Mutating a minibinder against a ParB/Sulfiredoxin domain-containing protein

The target is a ParB/Sulfiredoxin domain-containing protein.

Target sequence: MEDKKLPKIIQEVGFDFSWDERKVWALNFPIEEISLSELVWHFEIPFWSVGEAIYNLSPNQVISDPDTYQLEYNRTMGSDLLYPIDIMENKGRWLILNGLHRLVKAKILGHKKVNVHKIPRTEIPNIIK

Starting binder: MKKFRSLEELREFNAKLVRALSGDPDGEVESLEEFEEYLEELKELARTSPRVARRVERTMRTDPELKEFFEELFRES

Backbone model:
């Protein structure tokens, strides 16, 4: 698969490293509960993809029009909130490593809080691809 | 090792596996070889990480297909 160029907004908000989600699962940090409001900034960012382009679909678009974006909506509602969302501080706020579908599901279901694992930035060497 | 009739069948099983271990619906795989490499890493993680071990155990209690898969996978270690 050829490398794809990241849109500017993704470069601006995203991590500056690639990680292996399985290595993140191997980390054993406490489960904490945080307000969903600390993570809602993700919903306007086009982290998802529709069609042949990448990073062109935001959670807000899916929430607003599930019929048009059925694939991503169904993936969201099929995610499992039993699993805490993995987050790491980045540029002054919490950015999701794993669990955006679970976060959006929590929003759709009306939850005010979500369970997370806060992964310290000192763990970056242990999760990098 | 579980046998797959097509890349589509492999991708569907991988997505089920990833969802069971992480709660995410995502799981891209392009070949059997890539999937087998993923499984070798998973076996090691299940042995060394309490978090991964608990997720595998929970999955085995709730999904008979994945229970059979994991029993076979770990028999080889």
């Amino acid at each position: 698969m050829e490398d794809k160029k990241l849109p500017k907004i993704i470069q601006e908000v995203g991590f500056d490293f690639s990680w292996d989600e399985r290595k993140v699962w191997a980390l054993n940090f406490p489960i904490e509960e945080i307000s969903l409001s600390e993570l809602v900034w993700h919903f306007e960012i086009p982290f998802w993809s529709v069609g042949e382009a990448i990073y062109n679909l935001s959670p807000n678009q899916v929430i607003s029009d599930p019929d048009t974006y059925q694939l991503e909506y169904n993936r969201t509602m099929g995610s499992d909130l039993l699993y805490p969302i993995d987050i790491m501080e980045n540029k002054g706020r919490w950015l999701i490593l794993n669990g955006l579908h679970r976060l959006v599901k929590a929003k759709i279901l009306g939850h005010k809080k979500v369970n997370v694992h806060k992964i310290p930035r000192t763990e970056i060497p242990n999760i990098i691809k | 090792m579980k046998k797959f009739r097509s890349l589509e069948e492999l991708r569907e099983f991988n997505a089920k596996l990833v969802r069971a271990l992480s709660g995410d619906p995502d799981g891209e795989v392009e070949s059997l070889e890539e999937f087998e490499e993923y499984l070798e890493e998973l076996k090691e993680l299940a042995r060394t990480s309490p978090r991964v071990a608990r997720r595998v155990e929970r999955t085995m209690r709730t999904d008979p297909e994945l229970k059979e898969f994991f029993e076979e996978l770990f028999r080889e270690s």

All structures and binding effects here are computed predictions, not measurements, and they may be mistaken.

Trial 1 makes the binder mutations Glu41Trp in helix 2 and Arg58Ala in helix 3. Glu41 forms a salt bridge with target Arg22 but lies near the like-charged target Asp20, while Arg58 hydrogen-bonds to target Tyr83. The variant ranks about the same, so the start remains the current lead. Trp41 rests against target Arg22 and Lys23, and Ala58 has no lasting contact. New packing may offset the lost polar interactions.

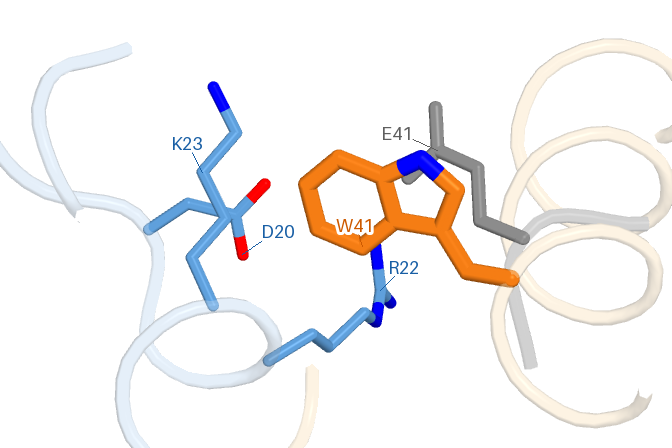
Glu41Trp, with the old side chain gray, the new one orange, and target Asp20, Arg22 and Lys23 blue. Throughout, dashed lines are the polar contacts of just the one model drawn; only those that persist from model to model count as bonds in the text.

Trial 2 changes the binder loop after helix 1 with Gly23Glu and Asp26Ala. Gly23 hydrogen-bonds to target Asp80, backbone to backbone, and Asp26 grazes target Arg75. This pair ranks far worse, and the binder cannot be placed reliably. Glycine may allow a close approach that a side chain obstructs, though either mutation could be responsible.

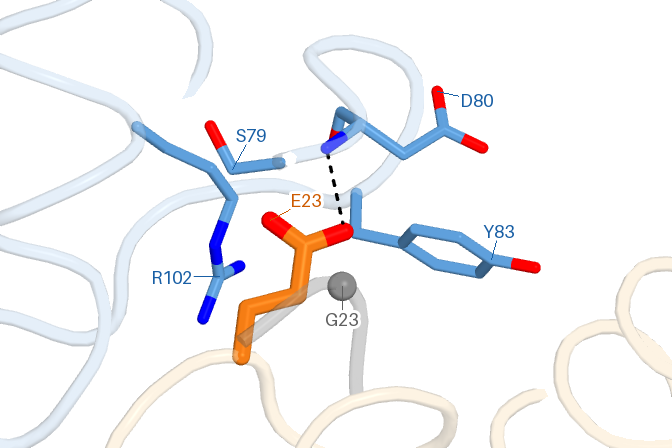
Gly23Glu beside target Ser79, Asp80, Tyr83 and Arg102.

Trial 3 combines Leu21Asp in helix 1 with Arg55Ile in helix 3. Leu21 lies against target Trp25, and Arg55 against target Tyr83. The result ranks far worse, with no dependable model of the complex. Burying a carboxylate against tryptophan is probably costly, but that effect is not isolated.

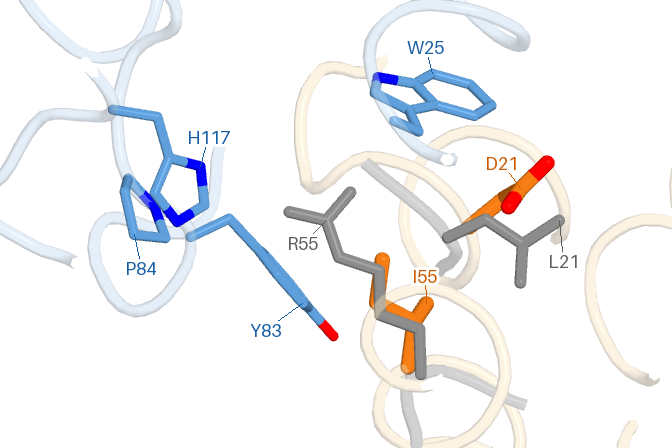
Leu21Asp and Arg55Ile with target Trp25 and Tyr83.

Trial 4 introduces Arg19His in helix 1 and Arg55Phe. Arg19 hydrogen-bonds to the backbone of target Gly78, and Arg55 leans on target Tyr83. The variant ranks better and becomes the current lead. Both new residues keep those contacts, while binder Leu45 and Pro50 gain packing against target Ala26 and Asn28, respectively. An aromatic ring plausibly suits the target tyrosine, although His19 may also contribute.

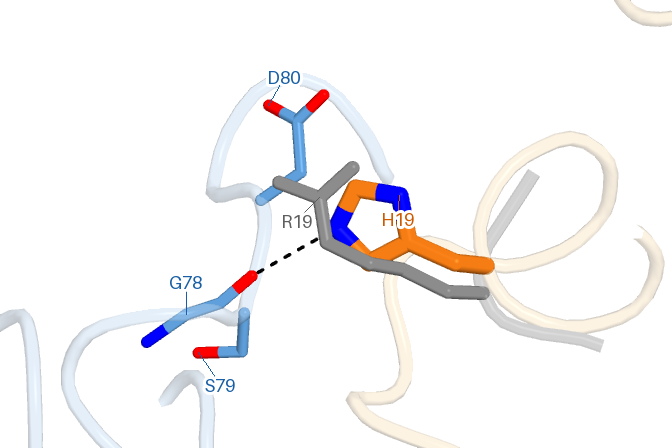
Arg19His near target Gly78, Ser79 and Asp80.

Trial 5 tests Ser22Glu in helix 1 and Leu45Ile in helix 2. Ser22 touches target Trp25 and hydrogen-bonds through its backbone to target Arg102; Leu45 meets target Arg22 and Ala26. Together they rank far worse, and the binder's placement becomes uncertain. A charge beside the tryptophan, or a beta-branched side chain in the helix, could disturb the fit.

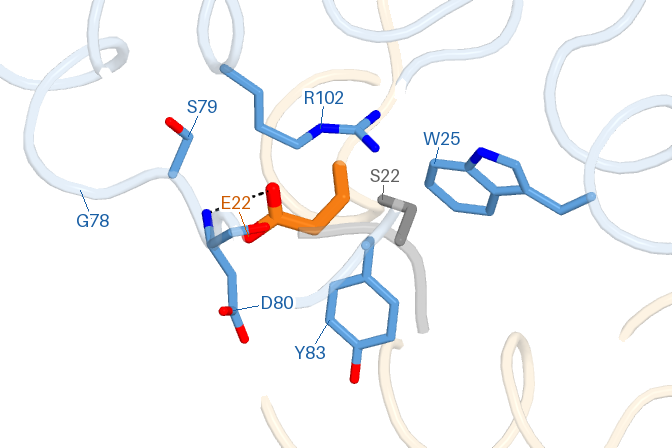
Ser22Glu among target Trp25, Asp80, Tyr83 and Arg102.

Trial 6 makes Asp24Ser alone. This loop aspartate forms a salt bridge with target Arg102 but sits near target Glu21, another acid. Serine ranks worse. It only brushes that glutamate, suggesting that the salt bridge is worth more than any relief from repulsion.

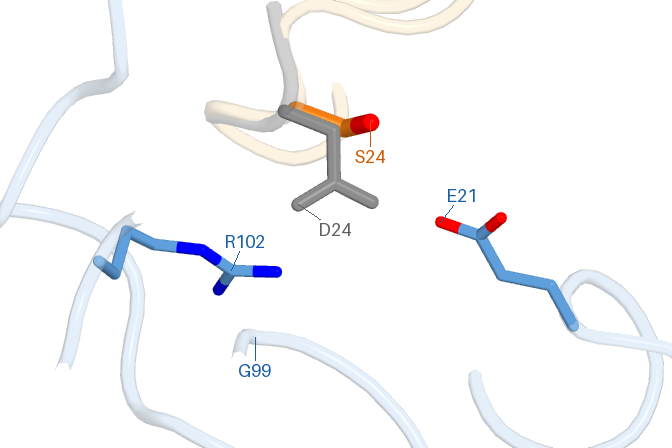
Asp24Ser with target Glu21, Gly99 and Arg102.

Trial 7 pairs Gly23Asn with Phe55Tyr, replacing the glycine bonded to target Asp80 and the ring against target Tyr83. The design ranks far worse. No trustworthy bound arrangement emerges, so contacts cannot explain it, but the loss of glycine shared with trial 2 raises suspicion.

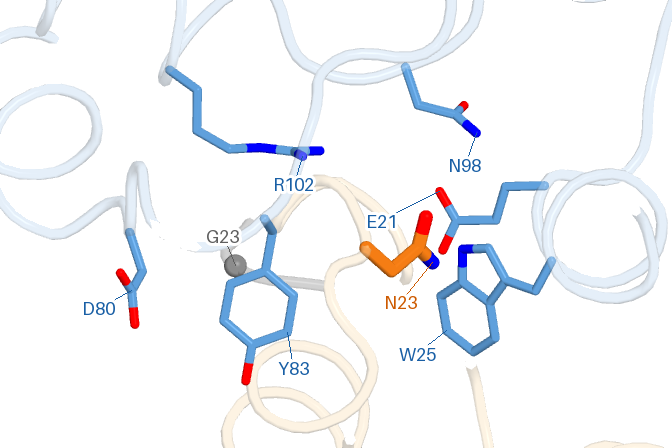
Gly23Asn, overlaid on the earlier design's pose, near target Asp80, Tyr83 and Arg102.

Trial 8 is Arg58Ser. In the current lead, Arg58 forms a salt bridge with target Asp80, lies along target Leu82 and hydrogen-bonds to target Tyr83. The mutation ranks worse. Serine holds no steady contact, probably for lack of reach and charge. The even result with alanine in trial 1 may reflect its partner mutation, or the arginine's smaller role in the starting design.

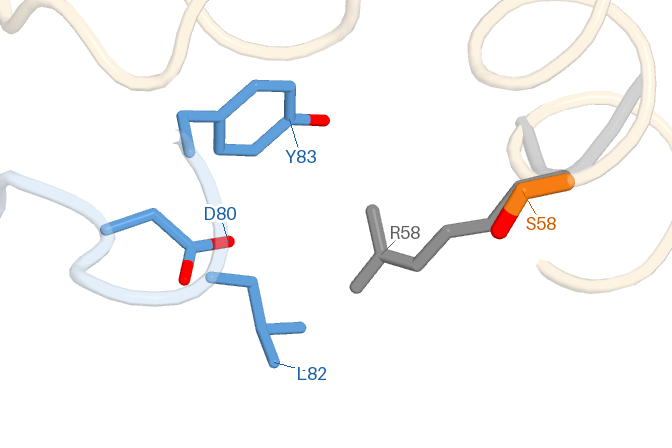
Arg58Ser opposite target Asp80, Leu82 and Tyr83.

Trial 9 brings His19Thr together with Tyr38Phe in helix 2. His19 bonds to the backbone of target Gly78, and Tyr38 sits against target Arg22. Ranking better, this variant takes over as the current lead. Thr19 only skims the target, while Phe38 keeps target Arg22 and adds target Trp25. Removing the hydroxyl may let the ring settle against the tryptophan, though neither mutation can be credited alone.

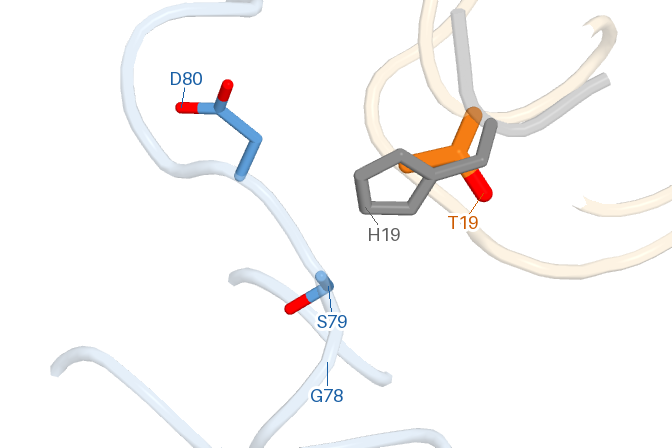
His19Thr beside target Gly78, Ser79 and Asp80.

Trial 10 makes Leu45Met, where the leucine contacts target Ala26. Methionine ranks worse. It shifts to target Trp25, and binder Asp26 loses a salt bridge with target Arg75. The longer, more flexible side chain may seat the binder less well, even though it reaches the tryptophan.

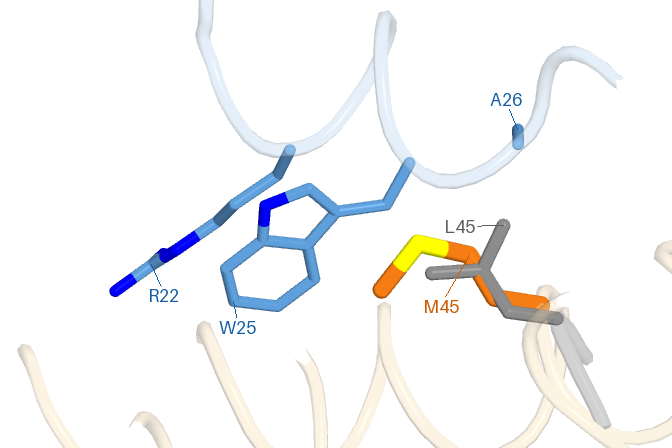
Leu45Met with target Arg22, Trp25 and Ala26.

Trial 11 applies Leu21Lys and Asp24Ile to the residues that meet target Trp25 and Arg102, respectively. The pair ranks far worse and yields no reliable complex. Both changes look mismatched: one puts charge into a hydrophobic contact, and the other removes the acid from a salt bridge.

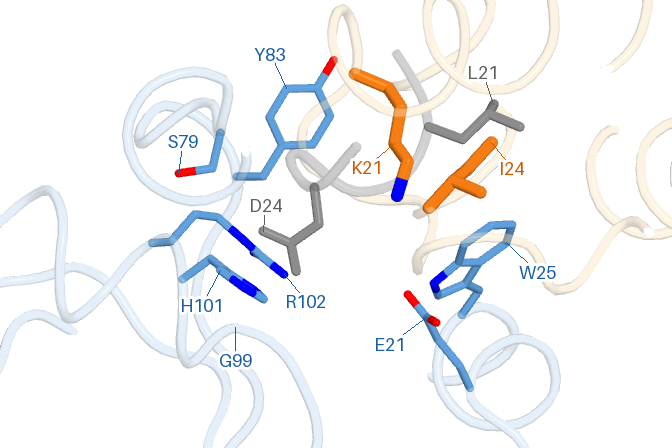
Leu21Lys and Asp24Ile, overlaid on the earlier design's pose, with target Trp25 and Arg102.

Trial 12 joins Ala20Val in helix 1 to Arg58Tyr. The backbone of Ala20 hydrogen-bonds to target Tyr83, and Arg58 engages target Asp80, Leu82 and Tyr83. This combination ranks far worse. Val20 preserves the backbone bond, but Tyr58 retains only the leucine contact. Losing the arginine's polar interactions probably hurts, as in trial 8, and valine's bulk may add to the cost.

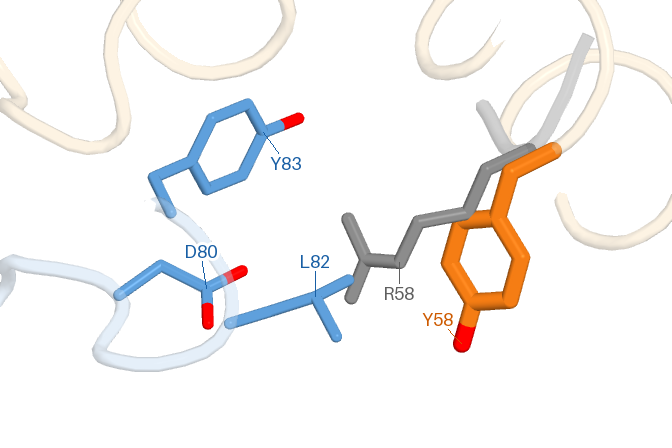
Arg58Tyr near target Asp80, Leu82 and Tyr83.

Trial 13 tests Phe55Tyr by itself, at the ring resting on target Tyr83. It ranks better and is carried forward as the current lead. Tyr55 packs against the same partner with no new hydrogen bond, so the contacts do not explain the gain. The result does point to Gly23Asn as the likelier problem in trial 7.

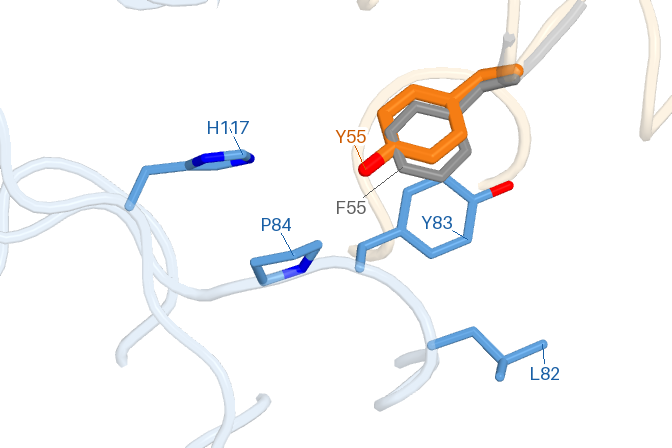
Phe55Tyr with target Leu82, Tyr83, Pro84 and His117.

Trial 14 makes Asp24Met, replacing the acid paired with target Arg102. The variant ranks far worse. Methionine lies against target Arg75, Ser79 and His101, but the salt bridge disappears and binder Pro25 leaves target Arg75. Nonpolar packing seems a poor substitute for negative charge in this basic patch.

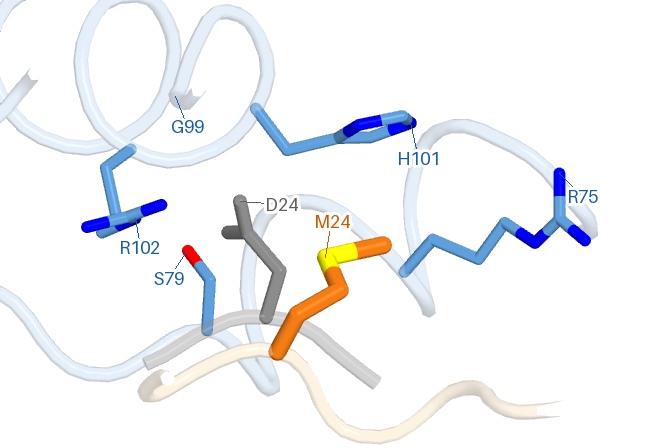
Asp24Met among target Arg75, Ser79, His101 and Arg102.

Trial 15 combines Phe38Asp with Arg51Gly in helix 3. Both original residues touch target Trp25; Phe38 also meets target Arg22, and Arg51 forms a salt bridge with target Asp86. The design ranks far worse, with no convincing placement on the target. Stripping away so much packing is a likely cause, and glycine may also loosen the helix.

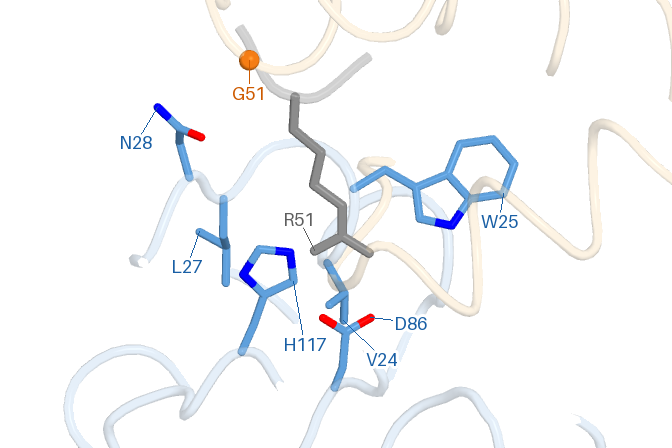
Arg51Gly, overlaid on the earlier design's pose, near target Trp25, Asp86 and His117.

Trial 16 introduces Glu41Tyr and Arg51Lys, at residues that form salt bridges with target Arg22 and Asp86, respectively. These rank far worse. Tyr41 still touches the arginine, and Lys51 bonds to the backbone of target Trp25 and Leu27, but both bridges vanish. Binder Ser49 and Pro50 also lose contacts. Keeping a positive charge apparently does not preserve arginine's geometry here, though the cost cannot be divided between the mutations.

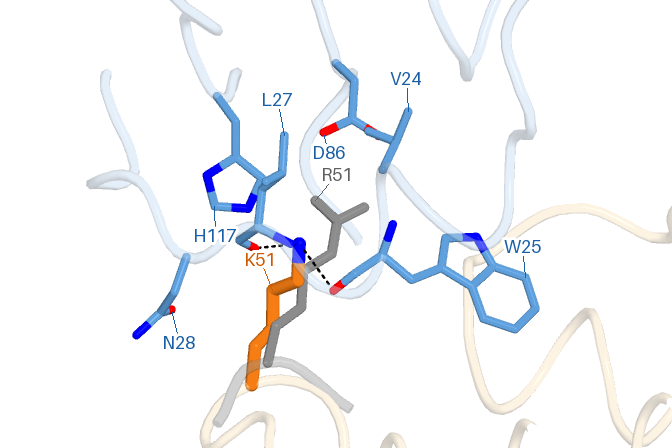
Arg51Lys with target Trp25, Leu27 and Asp86.

Trial 17 makes Thr19Ile and Phe38Tyr. Thr19 lightly touches target Gly78 and Tyr83, while Phe38 lies against target Arg22 and Trp25. The pair ranks far worse. Both positions keep their partners, but binder Pro25 loses target Gly78, and binder Pro50 and Arg54 lose target Asn28. A shift in how the whole binder sits may be responsible.

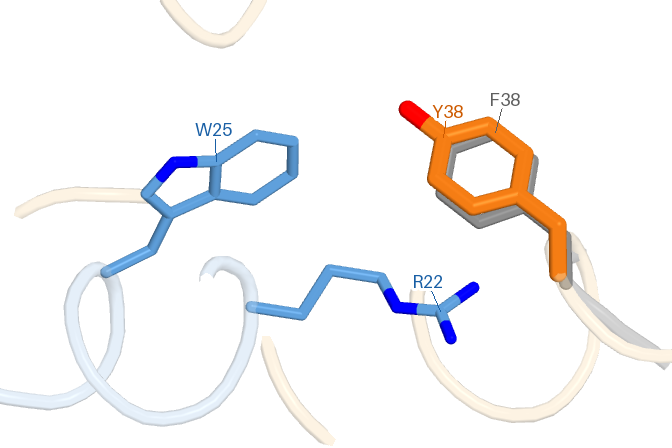
Phe38Tyr beside target Arg22 and Trp25.

Trial 18 couples Asp24Ser with Pro50Ser in helix 3. Asp24 pairs with target Arg102, and Pro50 rests on target Asn28. Against the current lead, it ranks worse. Each serine hydrogen-bonds to its predecessor's partner, while binder Arg54 loses its bond to target Asn28. Consistent with trial 6, a neutral side chain probably cannot replace the charge at position 24.

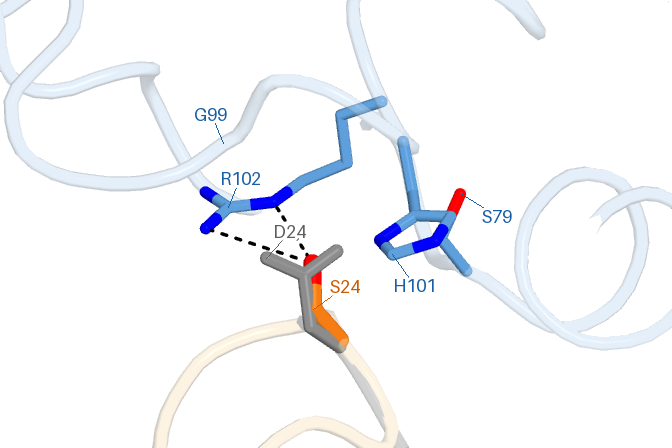
Asp24Ser near target Ser79, Gly99, His101 and Arg102.

Trial 19 changes helix 1 with Val18Thr and Ser22Trp. Val18 grazes target Trp25, while Ser22 packs against it and bonds through its backbone to target Arg102. The variant ranks far worse. Trp22 keeps those interactions, but Thr18 has no stable contact, binder Leu21 loses target Trp25, and binder Pro25 loses target Arg75 and Ser79. The large indole may push its neighbors away, though its effect is not isolated.

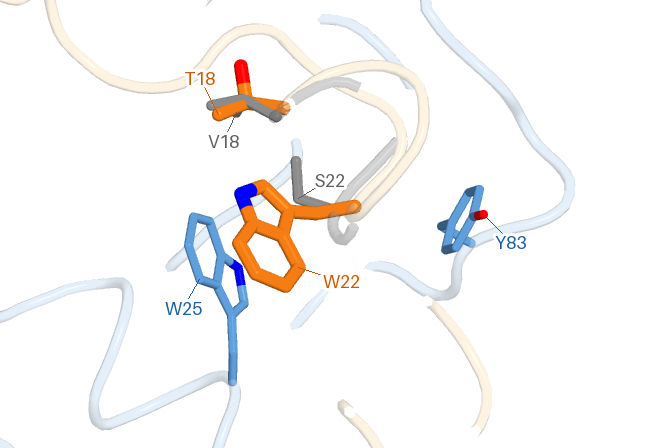
Ser22Trp and Val18Thr with target Trp25 and Tyr83.

The best design overall comes from trial 13 and carries Arg19Thr, Tyr38Phe and Arg55Tyr relative to the start. It ranks far better than the starting binder, and its interface is predicted with confidence.

Final binder: MKKFRSLEELREFNAKLVTALSGDPDGEVESLEEFEEFLEELKELARTSPRVARYVERTMRTDPELKEFFEELFRES

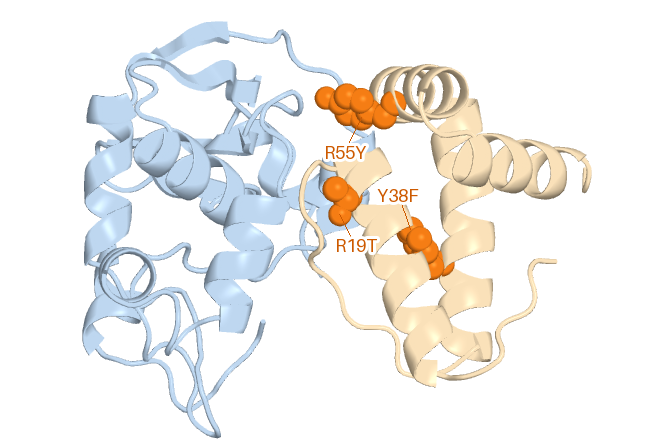
The final complex, with the target pale blue, the binder pale orange and the side chains that differ from the start as orange spheres.

The predictions favor a binder that surrounds target Trp25 and Tyr83 and matches the charges nearby. Binder Leu21, Ser22, Phe38, Arg51 and Val52 gather around the tryptophan. The preferred pattern, inferred from paired mutations, is hydrophobic at 21 and 38, small at 22, and arginine at 51 to reach target Asp86. Against target Tyr83, position 55 favors tyrosine over phenylalanine, and against target Ala26, position 45 favors leucine over methionine.

Single mutations support keeping binder Asp24 for target Arg102 and binder Arg58 for target Asp80 and Tyr83. Less direct evidence favors binder Gly23 and Ala20, whose backbones bond to the target, while position 19 appears able to do without its hydrogen bond. The predictions argue against adding a side chain at 23, charge at 21, 22 or 38, or bulk at 22, and against giving up the salt bridges at 24, 51 and 58 for packing or neutral hydrogen bonds.